A tyrosine on one helix of the target, a flavodoxin-like domain-containing protein from Bacillota, is the landmark of this binding site. Two methionines lie nearby, and neighbouring loops add a tryptophan, a leucine and exposed backbone. The starting design is a helical minibinder of 75 residues.

Target sequence: MQIYYFSRTGRSKKIAEQLAERYETTARKIDDHRDWLGKVNYMKAGAMAMSGKMVPADYEKPDPDQKIVVVFPLWASTMPPAVKTFVTEIGSGKITAVVTSLGSTLRKRDDFAKVIDLVGDQLEAPEI

Starting binder sequence: NKEEDKKDKKEIEKLIKEGVKTKNFEKAAKKAAKILKKKDPEFAKKTLKEIYEKAVKSGSKEALFIYALITIAVN

Predicted structure:
């Protein structure tokens, strides 16, 4: 099992770390080298999420023959740009998506092997 | 309670309308997100769905942009 994450505020990172501990592996960052906390980048994140934009992302290359789990927050009911890049490059059909939100769900689910919605304020790692 | 839920929902709707009118998108989104973070998840789920649906029905790109910013701030 290979666990990847994208996180702006740490909520999805925390879930990925809990999964990594449970399944005796590591949580691997999907890194777009952007600071999404600043005003300008926050506004760009909103615009990119609305338009379905992708951004370059760095990540440890997954083994194609092992299960891939990706933990990410919803932005505008969809994937953050770096996650979209990862999913496009790896292939969504091999990916179990673990999606974190306060109250949203992923609108397009057909692309993933499995989708697990984690909705609420106090989230815990699901069983995979 | 229901009285506070109605008040909070009206305030969020007002913040979005003002944000669209003034083009103060970040301020509107962050204020709305702050209210939503204090509410239970069922209220947040219902309210976010309604914000999205209203934005789509109106054809307002500005309202949809505020929606996107709210989701980024709370998620």
């Amino acid at each position: 099992m290979q666990i990847y994450y994208f996180s702006r505020t740490g909520r999805s990172k925390k879930i990925a770390e809990q999964l990594a501990e449970r399944y005796e592996t590591t949580a691997r960052k999907i890194d777009d080298h952007r600071d999404w906390l600043g005003k300008v980048n926050y506004m760009k994140a909103g615009a990119m999420a609305m338009s379905g934009k992708m951004v370059p992302a760095d990540y440890e290359k997954p083994d194609p023959d092992q299960k891939i789990v990706v933990v990410f927050p919803l932005w505008a009911s969809t994937m953050p740009p770096a996650v979209k890049t990862f999913v496009t490059e790896i292939g969504s059909g091999k990916i179990t998506a673990v999606v974190t939100s306060l109250g949203s769900t992923l609108r397009k689910r057909d692309d993933f092997a499995k989708v697990i919605d984690l909705v609420g304020d106090q989230l815990e790692a699901p069983e995979i | 309670n229901k009285e506070e839920d109605k008040k909070d929902k009206k305030e969020i709707e007002k913040l979005i309308k003002e944000g669209v009118k003034t083009k103060n998108f970040e301020k509107a989104a962050k204020k709305a997100a702050k209210i939503l973070k204090k509410k239970d998840p069922e209220f947040a789920k219902k309210t976010l769905k309604e914000i999205y649906e209203k934005a789509v029905k109106s054809g307002s790109k500005e309202a949809l942009f505020i929606y996107a910013l709210i989701t980024i701030a709370v998620n």

At the start, that tyrosine, target Y42, meets binder E26 and K30 from helix 2 and L69, I72 and A73 from helix 4. Binder helix 3 and the C-terminal tail lie against the target loop containing L102. All structures and outcomes here are computed predictions, plausible but untested by experiment. Each round alters the incumbent, the best design so far, and its changes are kept only if the variant replaces it.

## Round 1

With K37E and I72E, the binder is predicted to bind far worse. Binder I72 originally sits among target R8, Y42, A45 and W75; the glutamate instead pairs with target K84 in a different pose. The cost of burying a charge in that largely nonpolar pocket is the likely cause, although position 37 also loses a faint contact with target L102.

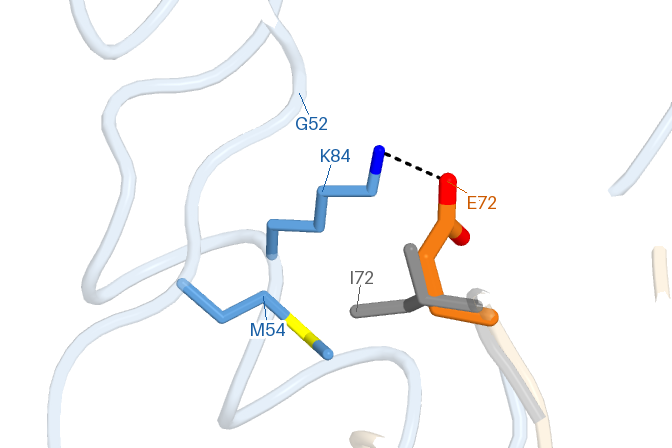
I72E near target M54 and K84, with the old binder laid onto the new pose (old side chain gray, new orange, target residues blue). In every panel, a dashed line is a polar contact in that particular model; a bond that most other predictions lack is treated as absent in the text.

## Round 2

E26A and A44V together are predicted to bind better, and both enter the incumbent. Binder A26 gives up a salt bridge to target K39 but still touches Y42. On helix 3, V44 covers target G103 as well as L102, and binder K45 gains a backbone hydrogen bond to G103. A closer fit on this loop may help, but neither change is tested alone.

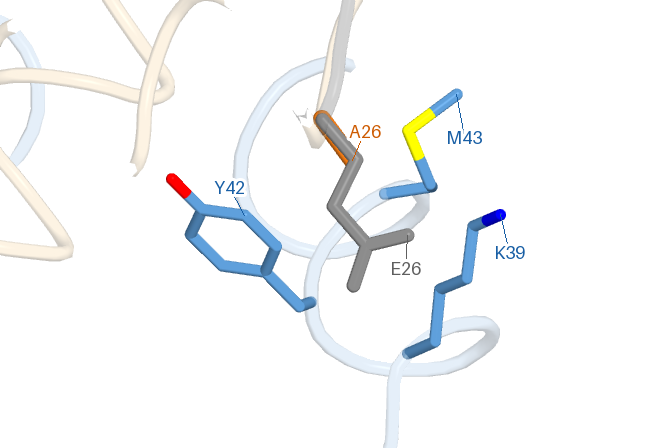
E26A beside target K39, Y42 and M43.

## Round 3

N75H makes predicted binding far worse. The binder's terminal residue keeps its hydrogen bonds to the backbone of target L74 and L102 and adds packing against L102, so the contacts do not explain the drop.

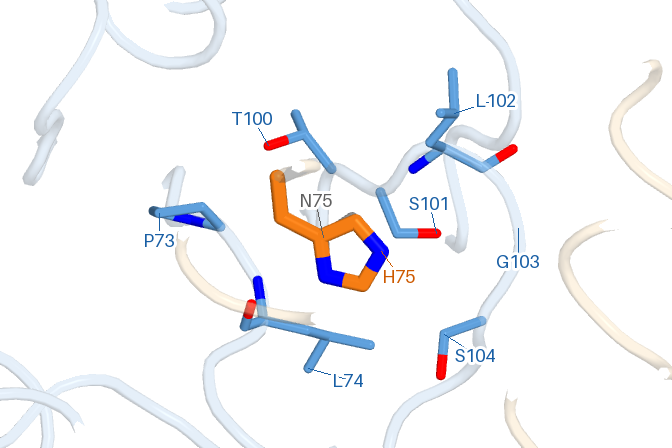
N75H among target P73, L74, S101 and L102.

## Round 4

The variant carrying L64I and T71M is predicted to bind far worse. Binder position 64 touches target M50 either way. Methionine at 71 still rests on target A76 but lacks the hydroxyl that bonds to its backbone, a plausible contributor to the loss.

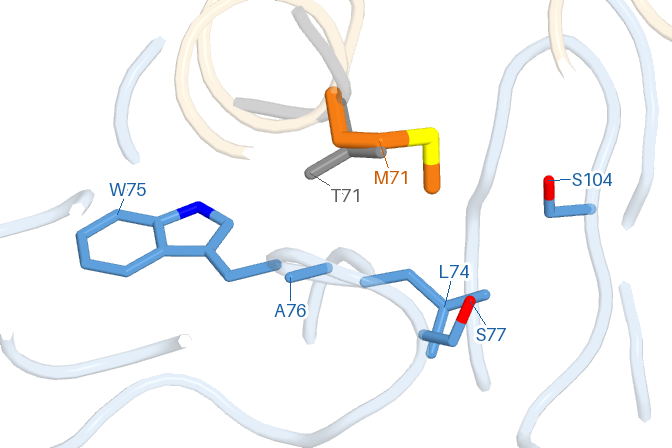
T71M beside target W75, A76 and S77.

## Round 5

V44R with Y67I is predicted to bind worse. Binder R44 gains a salt bridge to target D121 and a hydrogen bond to the L102 backbone, but leaves G103. Binder I67 loses the tyrosine's contacts with target A76 and S77. The new polar interactions apparently fail to repay these losses.

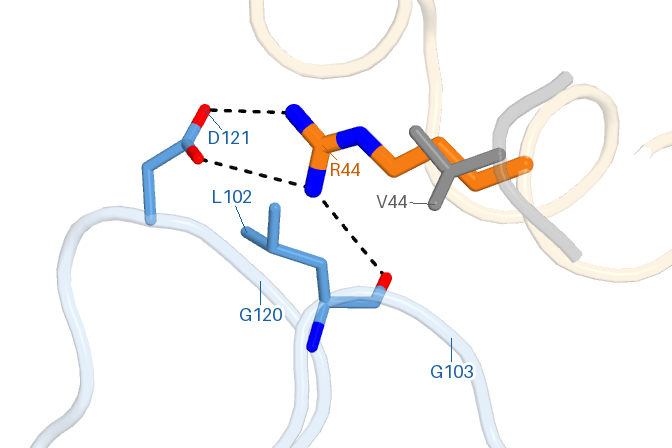
V44R near target L102, G103 and D121.

## Round 6

Combining F65Y and A73S gives worse predicted binding. Each new hydroxyl finds a partner: binder Y65 bonds to the backbone of target M43, and binder S73 to target Y42. However, binder F25 and L69 lose contact with M43. Hydroxyls must shed water to enter an interface, so their bonds may bring little net gain.

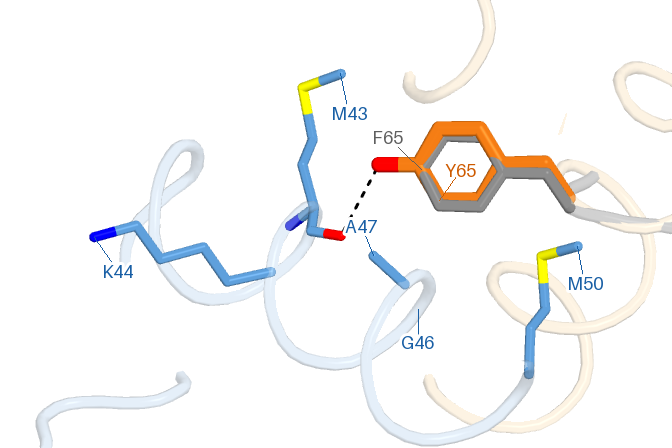
F65Y against target M43, G46, A47 and M50.

## Round 7

With A26E and A73L, the design is predicted to bind far worse. The restored glutamate touches target Y42 and M43 without recovering its salt bridge. Binder L73 still meets Y42, but binder L69 loses its backbone hydrogen bond to that tyrosine, suggesting crowding around the ring.

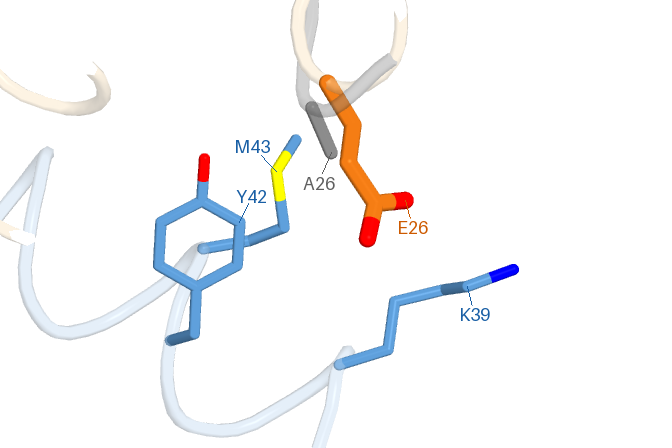
A26E beside target K39, Y42 and M43.

## Round 8

Y67W is predicted to bind better and is carried forward. The tryptophan, on helix 4, stays against target A76 while giving up the hydrogen bond to S77. Its broader ring probably covers this loop well enough to outweigh that bond.

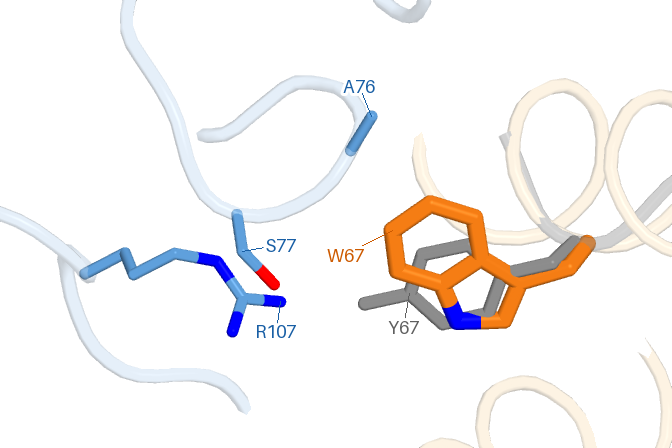
Y67W near target A76, S77 and R107.

## Round 9

F65Y alone is predicted to bind about as well as the incumbent, which keeps F65. The hydrogen bond to the backbone of target M43 again comes at the expense of M43's contacts with binder F25 and L69. This even trade points to A73S as the liability in round 6, though the incumbent has since changed.

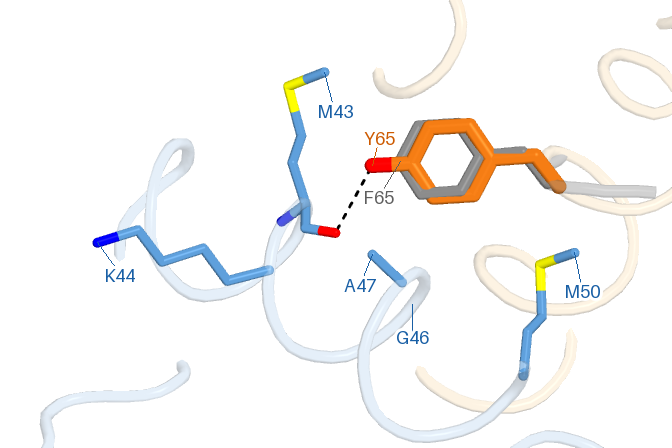
F65Y alongside target M43, G46, A47 and M50.

## Round 10

Pairing W67F with A73S leaves predicted binding far worse. Binder F67 still touches target A76, with a smaller ring, and binder S73 again replaces packing on target Y42 with a hydrogen bond. Both changes plausibly reduce nonpolar contact.

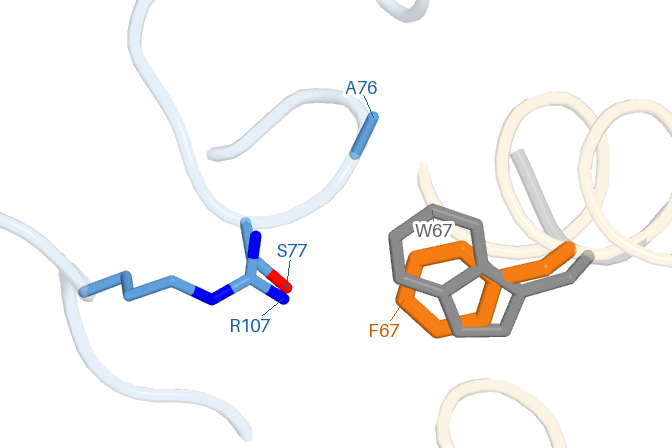
W67F near target A76, S77 and R107.

## Round 11

K61H and I72L yield a design predicted to bind worse. Binder position 61 loses only a marginal contact with target M50. Leucine at 72 stays in the pocket, bonding to target R8 through its backbone, but its packing shifts from R8 to G46. The pocket may prefer the branching of isoleucine.

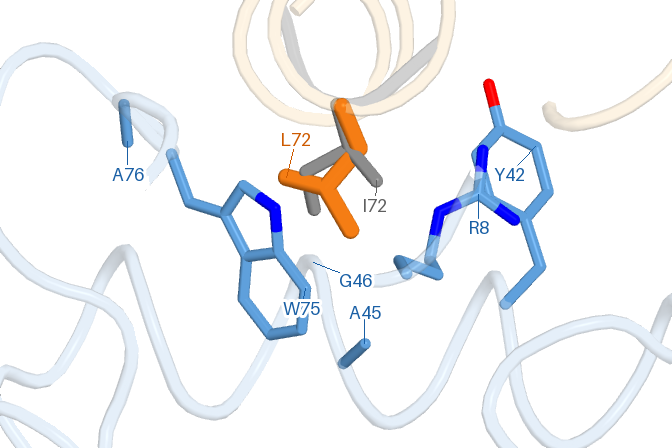
I72L among target R8, Y42, A45, G46 and W75.

## Round 12

F65V with T71W is predicted to bind far worse. No reliable pose emerges, so the new contacts are unknown. Valine removes the ring that spans target M43, G46, A47 and M50, while tryptophan puts bulk where threonine bonds to target A76; either could upset docking.

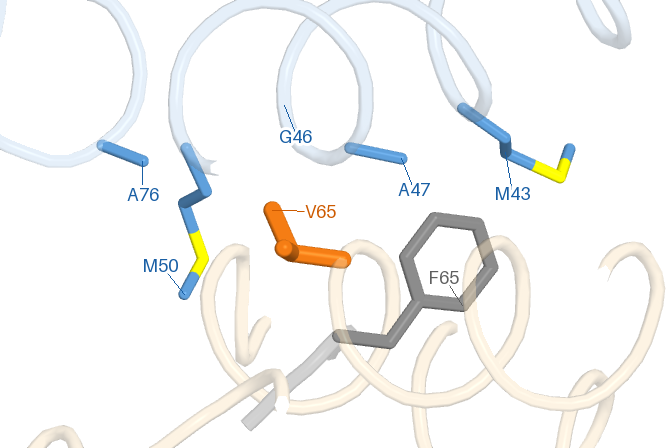
F65V with target M43, G46, A47 and M50.

## Round 13

Predicted binding is also far worse with F25W and T71W, and the binder's placement is again uncertain. In the incumbent, binder F25 rests on target M43. T71W is common to this round and the last, making it the likelier culprit, although it is never isolated.

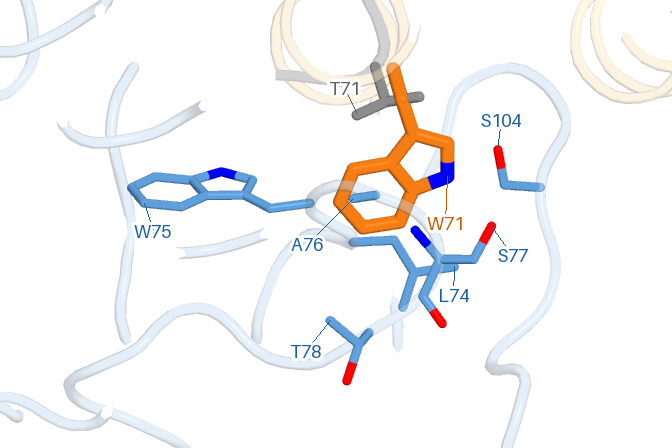
T71W near target W75, A76 and S77, with the variant laid onto the earlier design's pose.

## Round 14

The single change K30F is predicted to bind worse. Binder K30 lies against target Y42, whereas phenylalanine only grazes it. A flexible lysine chain seems to reach the tyrosine more readily than a rigid ring does from this position.

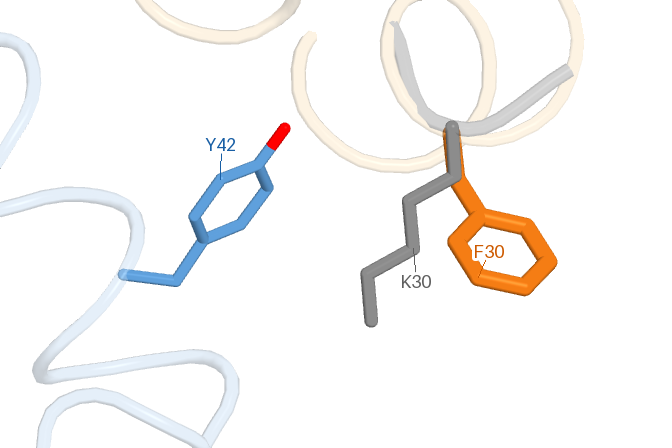
K30F beside target Y42.

## Round 15

Together, P41I and L69W are predicted to bind far worse. Binder I41 adds target G120 to its contact with V119, and binder W69 adds hydrogen bonds to the backbone of target Y42 and M43. Yet binder F25, A26 and V44 lose target M43, K39 and G103, respectively, as though the added bulk displaces other parts of the interface.

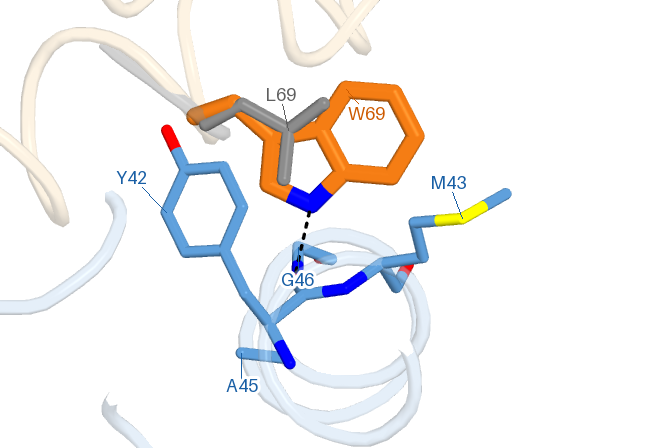
L69W against target Y42, M43, A45 and G46.

## Round 16

W67L plus I72L results in worse predicted binding. Binder L67 has no lasting contact with the target, and L72 repeats the shift seen in round 11. Binder K37 gains a salt bridge to target D121, but binder A73 leaves target Y42 and the tail loses its hydrogen bond to target L102. Both leucines may contribute.

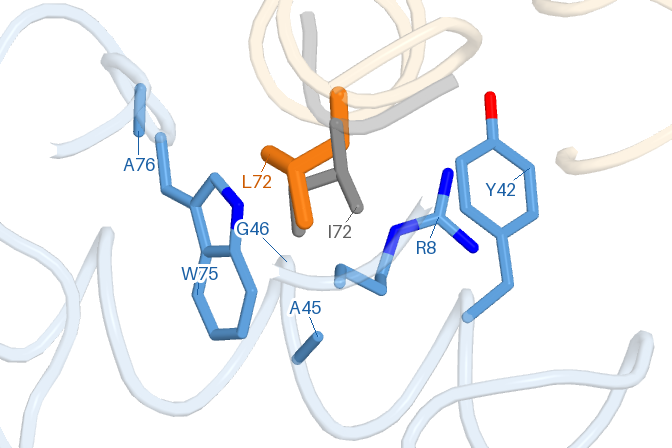
I72L with target R8, Y42, A45, G46 and W75.

## Round 17

On its own, W67F is predicted to bind worse. Contact with target A76 persists, so the smaller ring surface is the probable difference. The drop is milder than in round 10, which suggests that A73S carries a cost of its own.

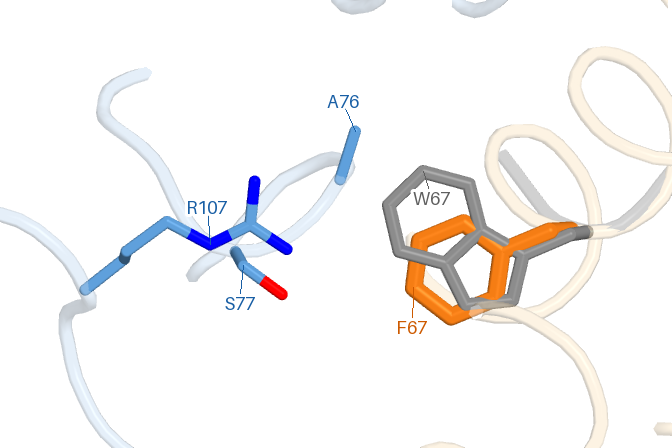
W67F beside target A76, S77 and R107.

## Round 18

With V44E, the binder is predicted to bind worse. Glutamate keeps the contacts with target L102 and G103 and adds hydrogen bonds to G103 and S104. As with arginine in round 5, stripping water from a charged group here may cost more than the new bonds return.

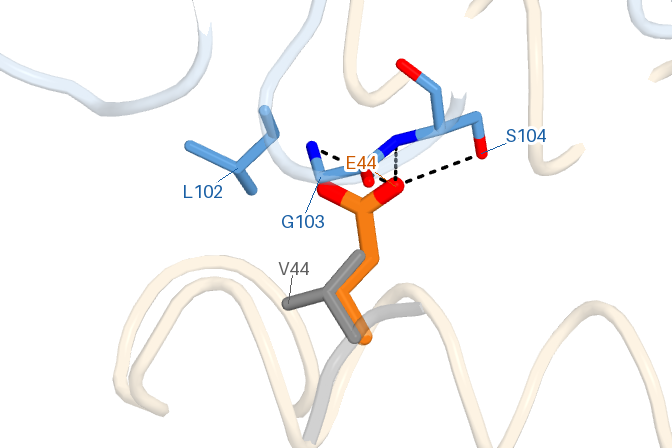
V44E against target L102, G103 and S104.

## Round 19

Y52E and N75T are together predicted to bind better, and both are kept. Binder E52 turns a glancing contact with target R107 into a salt bridge. Binder T75 gives up the asparagine's bonds to target L74 and L102, instead resting on target P73 and bonding through its backbone to target T9. Either change, or both, could account for the gain.

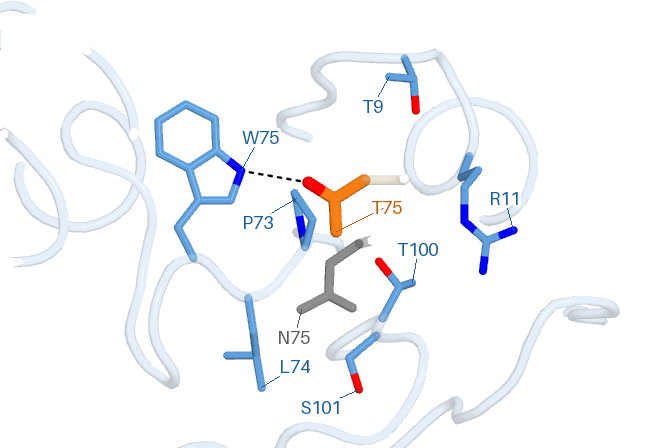
N75T near target T9, R11, P73 and L74.

## The resulting design

The best design overall carries E26A, A44V, Y52E, Y67W and N75T. It is predicted to bind far better than the start, and its interface is modelled with confidence.

Final binder sequence: NKEEDKKDKKEIEKLIKEGVKTKNFAKAAKKAAKILKKKDPEFVKKTLKEIEEKAVKSGSKEALFIWALITIAVT

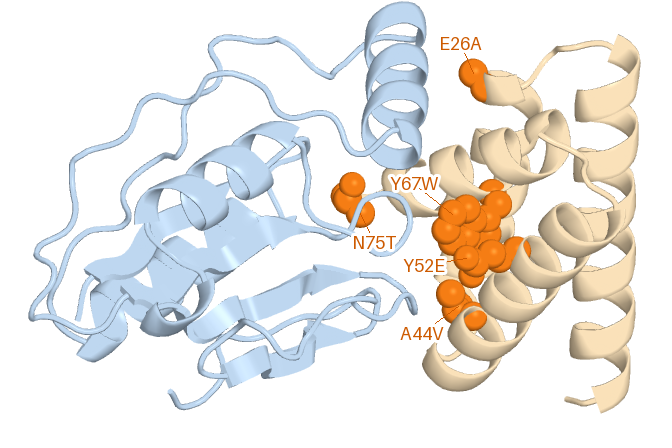
The final complex, with the target pale blue, the binder pale orange and side chains that differ from the start as orange spheres.

## What the predictions favor

The predictions favor a closely fitted, mostly nonpolar face on binder helix 4. Isoleucine at 72 fills the pocket formed by target R8, Y42, A45 and W75. Phenylalanine or tyrosine at 65 spans target M43 to M50, tryptophan at 67 covers target A76 and S77, and threonine at 71 bonds to the A76 backbone. Around target Y42, the preferred binder residues are alanine at 26 and 73, lysine at 30 and leucine at 69.

Beyond this core, the favored design places valine at 44 against target L102 and G103, glutamate at 52 opposite target R107, and a compact threonine at 75, though each arrives with a second change.

The results argue against charge at binder positions 44 and 72, extra bulk at 69, 71 and 73, serine at 73, phenylalanine at 30 and histidine at 75, with several of these inferred from paired changes. Added hydrogen bonds are a poor guide to predicted binding here, and preserving the packing around target Y42, M43 and A76 appears to matter more.